# A minibinder against a DUF5329 family protein from Pontibacter

Target sequence: MLRYVMLGFILLLSSGSLLAGNTLLPAGSVKEHTKVELTEVQKVHRLIQFVRGMKDATFVRNGSEHTCKEAADHLQSKWEKHKNSIGSARDFIEKLASKSGFSGEPYKIRFKDGTEHTTNAILTKELERLESL

Starting binder sequence: MKVVSKEQLEKDFKKEGLDISEEKIDKLFNFLSELAEKLIKNEITEDEAYLFALDFAFENNISGFKANKVVDKHMELVIKEVRKRKGQ

Computed backbone of the complex, before any changes:
Amino acid sequence: MLRYVMLGFILLLSSGSLLAGNTLLPAGSVKEHTKVELTEVQKVHRLIQFVRGMKDATFVRNGSEHTCKEAADHLQSKWEKHKNSIGSARDFIEKLASKSGFSGEPYKIRFKDGTEHTTNAILTKELERLESL
Amino acid sequence: MKVVSKEQLEKDFKKEGLDISEEKIDKLFNFLSELAEKLIKNEITEDEAYLFALDFAFENNISGFKANKVVDKHMELVIKEVRKRKGQ
Repeated sequence: MLRYVMLGFILLLSSGSLLAGNTLLPAGSVKEHTKVELTEVQKVHRLIQFVRGMKDATFVRNGSEHTCKEAADHLQSKWEKHKNSIGSARDFIEKLASKSGFSGEPYKIRFKDGTEHTTNAILTKELERLESL
Repeated sequence: MKVVSKEQLEKDFKKEGLDISEEKIDKLFNFLSELAEKLIKNEITEDEAYLFALDFAFENNISGFKANKVVDKHMELVIKEVRKRKGQ
């Protein structure tokens, strides 16, 4: 599997090139605050791993159930196939992770306490968290 | 001529250690055949066909990384055959 290696290398190189401009922050500022600024592809990876890590939750679709590991594998498979047409992590959520492209039915996650939330809402909140780091 | 082989689909799922019922194999085979017809008629794009195949499989409880690999392989085979039939 080359998917993780290729994602990391491409994004790091792009970020490095963009930082070479005359408007770059002073070196002292970079040293004082080392923020983890995730690329859009890294955000997608984090979102898929976020779903995969939901051990106490069930991925549900119109009464059918999957483990969150199965759902994460599904999202990963769609990402690998369509990543060249996805421009951002938000675009990933909207186009690949919110509903079935075939049936249009929304994806939901049911938690241990029985509450359900759409995958769109859950991943949007996690994306907002990642972007505020 | 059919662009999908049900027998090869069954063999590939078994090769991955997946116990997929004959009913689910039939549904997937028929759906991939429908996608092939839509591709021939230019009713969907190749990207849409891959997306629809994975979502159809998932919605019919044909899921997991190994299952997705089989679905993608067979959708790729369909696309290659459709391209041949539509000319190079």

The site on the target, a Pontibacter DUF5329 family protein, combined a helical face running from Glu70 to His82, strands carrying Phe59, Arg61 and His66, and a loop region containing Ser100 to Ser103 and Tyr107. The 88-residue binder met it mainly through helix 3, with further contacts from helices 2 and 4.

Each variant carried one substitution and was compared with the working design, the best obtained up to that point. All structures, gains, losses and neutral effects were computed, not measured.

## Binder helix 3 beside the target loop

Introduced into the starting design, Asp55 to His produced a large loss in predicted binding. The binder's aspartate had formed a salt bridge with target Lys78 and hydrogen bonds with target His74, Tyr107 and the backbone of Gly101. Histidine is larger and lacks the negative charge, so it probably could not sustain this network. The variant could not be placed reliably on the target, and Asp55 stayed.

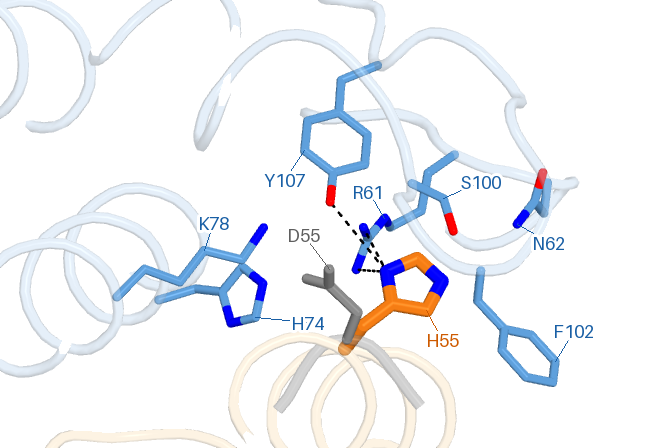
Asp55 to His, with the old side chain in gray, the new one in orange and target residues, including His74, Lys78 and Tyr107, in blue. Throughout, dashed lines are the polar contacts of just the one model drawn; some don't hold up in repeat predictions, and the text doesn't count them.

For Asp55 to Thr, predicted affinity fell far below that of the working design. Threonine can form hydrogen bonds, but its neutral, branched side chain cannot replace a salt bridge to target Lys78. That explanation remained an inference, because the position of the binder was uncertain.

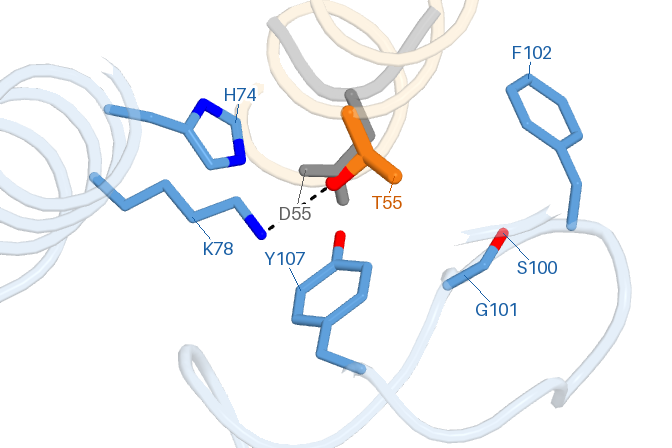
Asp55 to Thr, shown with target His74, Lys78, Gly101 and Tyr107.

The Asp55 to Phe variant was predicted to engage the target far less strongly than the working design did. No dependable model of the complex emerged. A bulky ring with no polar group would presumably leave the aspartate's former partners unsatisfied, and the starting design was retained.

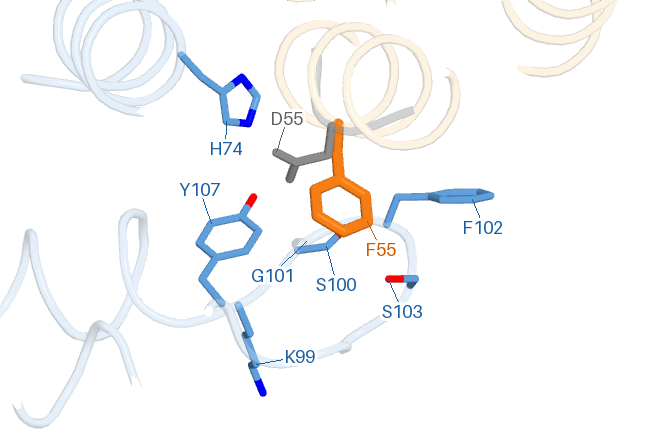
Asp55 to Phe, with the variant laid onto the earlier design's pose near target His74, Gly101, Phe102 and Tyr107.

Following the substitution of Phe52 to Tyr, the binder was predicted to bind more strongly. Phenylalanine had rested against target Gly101, whereas tyrosine reached target Phe102 as well. Elsewhere, binder Phe65 came to pack against target Gln76, and binder Asp72 against target Lys81. Tyrosine preserves the ring and adds a hydroxyl, but no new hydrogen bond to the target appeared, so a closer overall fit was the likelier cause. Tyr52 was carried forward.

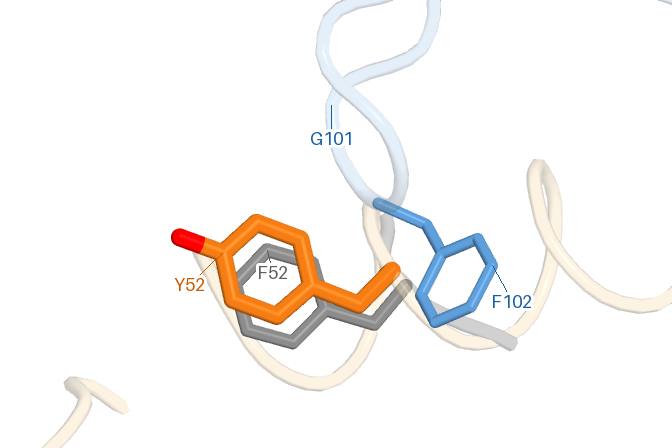
Phe52 to Tyr beside target Gly101 and Phe102.

## The target's helical face

With Tyr50 changed to Asp, the complex was expected to form about as readily as before. Tyrosine had lain against target Lys81. Aspartate kept that contact and added a salt bridge, and binder Asp72 also paired with the lysine. The attraction may have been offset by the cost of drawing charged groups away from water. Tyr50 remained.

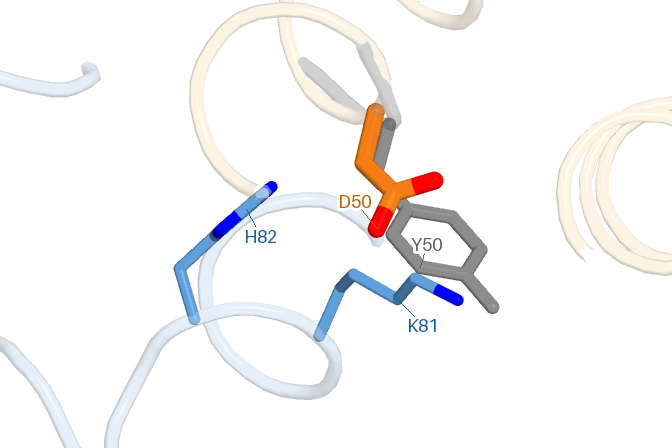
Tyr50 to Asp beside target Lys81 and His82.

Applied to the working design, Phe65 to Leu favored predicted binding. On binder helix 4, phenylalanine had touched target Asp73 and Gln76, while leucine touched only Asp73. Binder Leu54 gained a contact with target Ser77, and binder Asp72 lost its contact with target Lys81. The smaller side chain may have let the helices settle better, although the local contacts alone did not explain the gain. Leu65 joined Tyr52 in the working design.

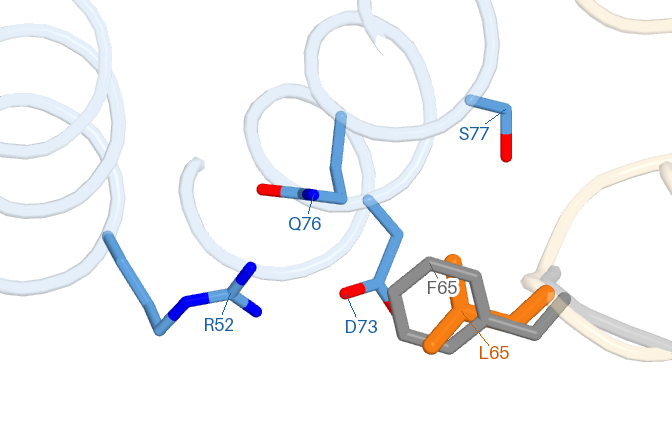
Phe65 to Leu, shown with target Asp73, Gln76 and Ser77.

## Around target Lys78 and His82

Placed in this working design, Asp55 to Met produced a large loss in computed binding. The aspartate had still been bonded to target His74, Lys78, Tyr107 and the Gly101 backbone, and had packed against target Ser100. Methionine's flexibility apparently could not make up for the missing carboxylate. Its own contacts could not be assigned with confidence, and it was set aside.

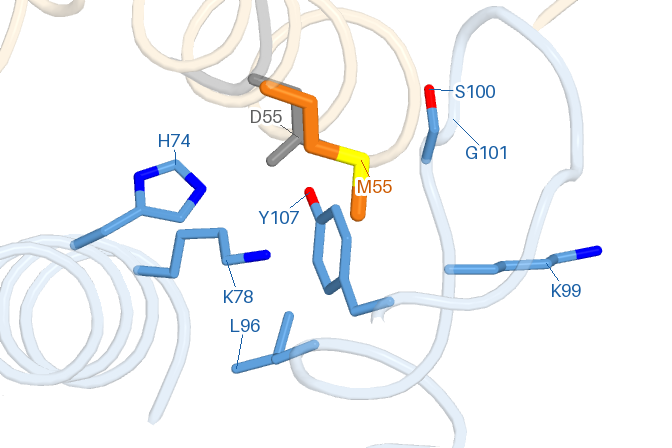
Asp55 to Met among target His74, Lys78, Ser100, Gly101 and Tyr107.

For Leu51 to Tyr, predicted affinity declined steeply from that of the working design. Leucine had packed against target Lys78, whereas tyrosine met target His82 and Leu96 instead. Binder Leu54 also parted from target Ser77, and binder Glu59 lost its backbone hydrogen bond to target Arg61. Losses so far along helix 3 suggested that the larger ring had shifted the helix. Leu51 was kept.

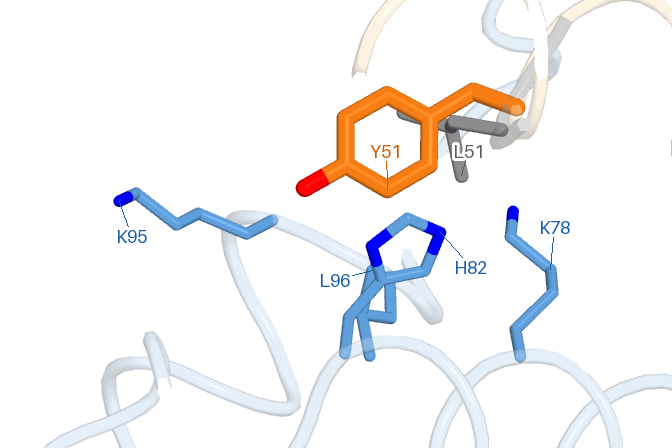
Leu51 to Tyr, shown with target Lys78, His82 and Leu96.

## The margins of the site

The Asp47 to Ser variant was predicted to engage the target about as strongly as the working design did. On helix 3, aspartate had only grazed target His82 and Ser85, while serine formed a hydrogen bond to His82. Such a peripheral bond may simply have replaced one to water, and the substitution was not adopted.

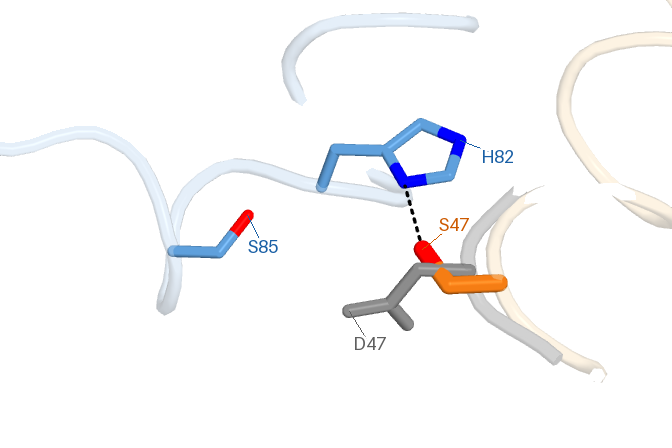
Asp47 to Ser near target His82 and Ser85.

After Asp72 was changed to Gln, modelled binding remained much as before. The aspartate on helix 4 had made only glancing contact with target Lys81. The longer glutamine formed a hydrogen bond to the backbone of target Ser77, but restraining a flexible side chain may have cost as much as the bond returned. Asp72 stayed.

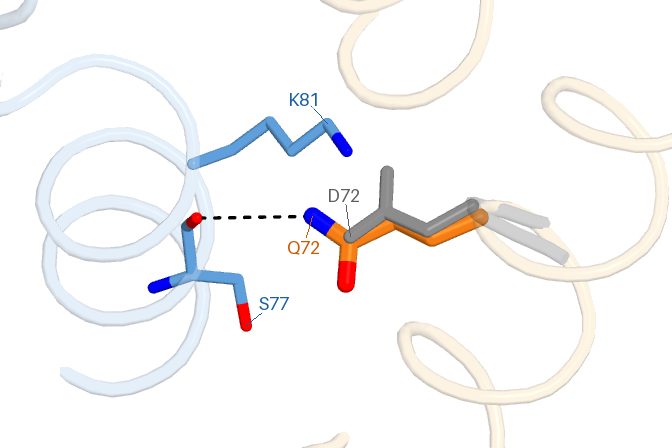
Asp72 to Gln near target Ser77 and Lys81.

With Tyr50 changed to His, the complex was predicted to form about as readily. Histidine packed against target Lys81 as tyrosine had, so one ring seemed to stand in for the other. A salt bridge between binder Glu76 and that lysine brought no evident benefit, and the working design was unchanged.

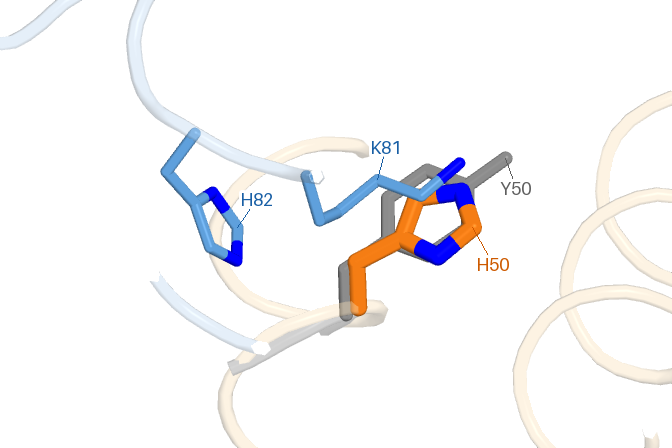
Tyr50 to His beside target Lys81 and His82.

Applied to the working design, Ser63 to Val strongly favored predicted binding. In the loop between binder helices 3 and 4, serine had scarcely reached target Glu70, whereas valine packed against it. Binder Asn61 gained a hydrogen bond to target His66, and binder Asp72 regained contact with target Lys81. Even glutamate has nonpolar carbons, and valine may have covered these while also steadying the loop. Val63 was carried forward with Tyr52 and Leu65.

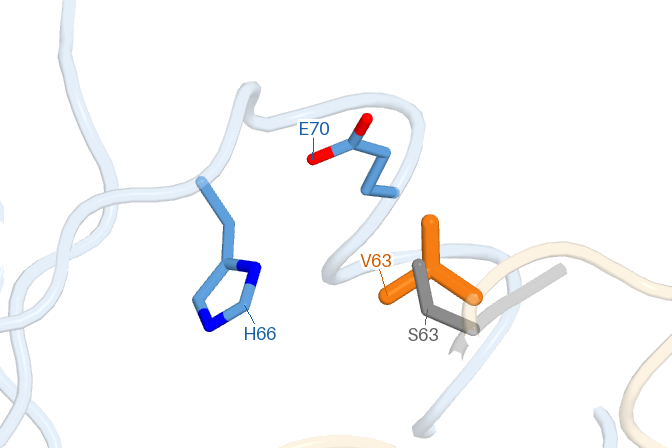
Ser63 to Val, shown with target His66 and Glu70.

Introduced into that design, Tyr50 to Leu produced no appreciable change in computed binding. Leucine preserved the packing against target Lys81, suggesting that a ring was unnecessary there. Binder Tyr52 regained contact with target Phe102, binder Phe58 made a backbone hydrogen bond to target His66, and binder Glu76 formed a salt bridge with Lys81. Binder Asn61, however, lost its bond to His66. These shifts apparently balanced, and Tyr50 was retained.

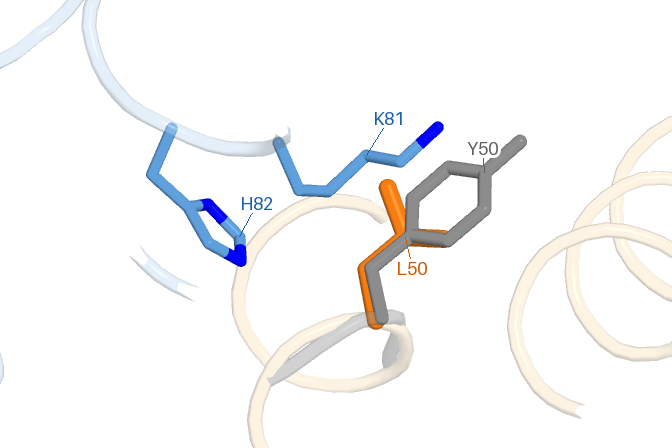
Tyr50 to Leu beside target Lys81 and His82.

## Along the contact face of binder helix 3

For Glu59 to Trp, predicted affinity fell below that of the working design. Glutamate had held target Arg61 through a salt bridge and a backbone hydrogen bond. It had also bonded to target Ser100 and Ser103 and packed against Phe102. Tryptophan merely rested against target Arg61 and Asn62, while binder Phe58 traded contact with target Phe59 for Glu70. The added bulk probably could not replace the polar link between the target's strand and loop, and Glu59 stayed.

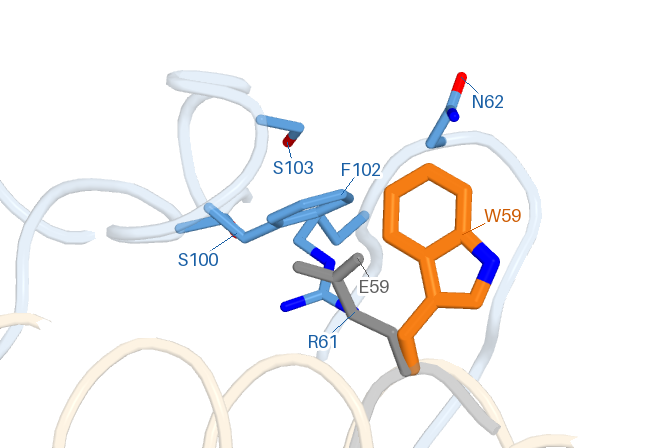
Glu59 to Trp among target Arg61, Asn62, Ser100, Phe102 and Ser103.

The Leu54 to Asn variant was predicted to engage the target less strongly than the working design did. Leucine had packed against target Ser77 and Lys78. Asparagine kept the lysine contact and formed a hydrogen bond to target His74, but lost Ser77. The new bond seemingly failed to repay the loss of nonpolar packing, and Leu54 was kept.

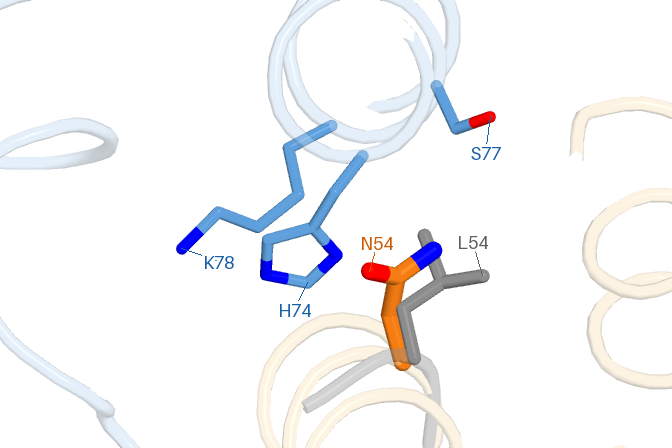
Leu54 to Asn, shown with target His74, Ser77 and Lys78.

Following the substitution of Asp55 to Ser, the binder was predicted to bind more weakly. Serine kept the hydrogen bond to the backbone of target Gly101 and packed against Gly101 and Phe102, but the links to target His74, Lys78 and Tyr107 disappeared. The loss was milder than with the other replacements at this position, perhaps because serine was small enough to fit, although the working design had also changed. Asp55 remained.

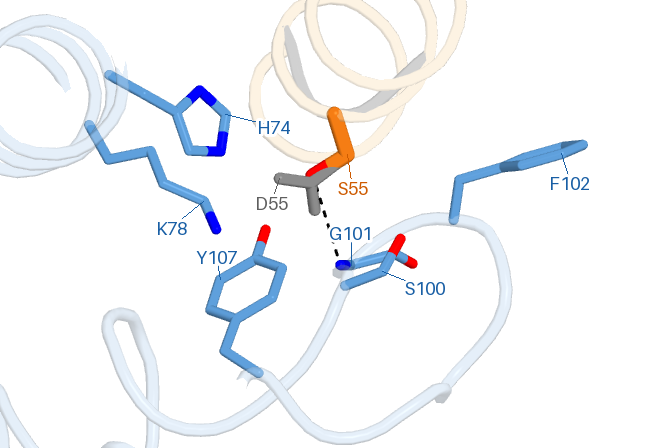
Asp55 to Ser among target His74, Lys78, Gly101, Phe102 and Tyr107.

## The interface as a whole

The best design combined Phe52 to Tyr, Phe65 to Leu and Ser63 to Val. Its predicted binding was far better than that of the starting design, and its interface was modelled with confidence.

Final binder sequence: MKVVSKEQLEKDFKKEGLDISEEKIDKLFNFLSELAEKLIKNEITEDEAYLYALDFAFENNIVGLKANKVVDKHMELVIKEVRKRKGQ

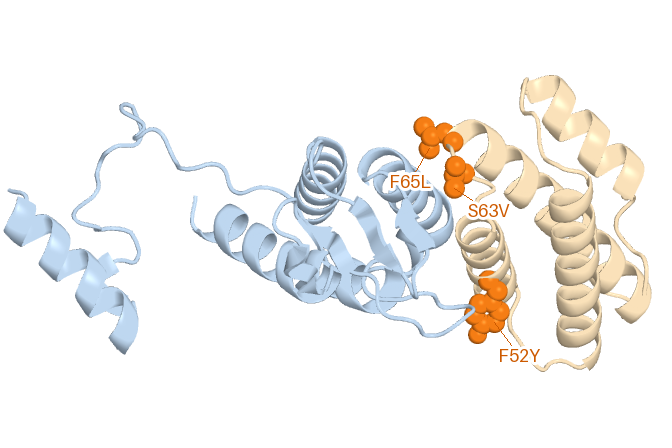
The final complex, with the target in pale blue, the binder in pale orange and the substituted side chains Tyr52, Val63 and Leu65 as orange spheres.

The predictions favored a binder anchored by acidic side chains on helix 3. Binder Asp55 answered target His74, Lys78, Gly101 and Tyr107, and no replacement tried matched it. Binder Glu59 joined target Arg61 to the loop serines. Around these anchors, the models preferred leucine at binder positions 51 and 54, against target Lys78, and tyrosine at 52, against target Gly101. Binder Phe31, Phe56, Phe58 and Asn68 also lined the interface but were never varied.

Farther out, compact nonpolar side chains were favored, with valine at binder position 63 against target Glu70 and leucine at 65 against target Asp73 and Gln76. Binder position 50 tolerated varied chemistry, and extra polar contacts from 47, 50 or 72 brought no clear predicted gain. The predictions argued against removing either anchoring carboxylate, placing a bulky ring at 51, or trading the packing at 54 for a hydrogen bond.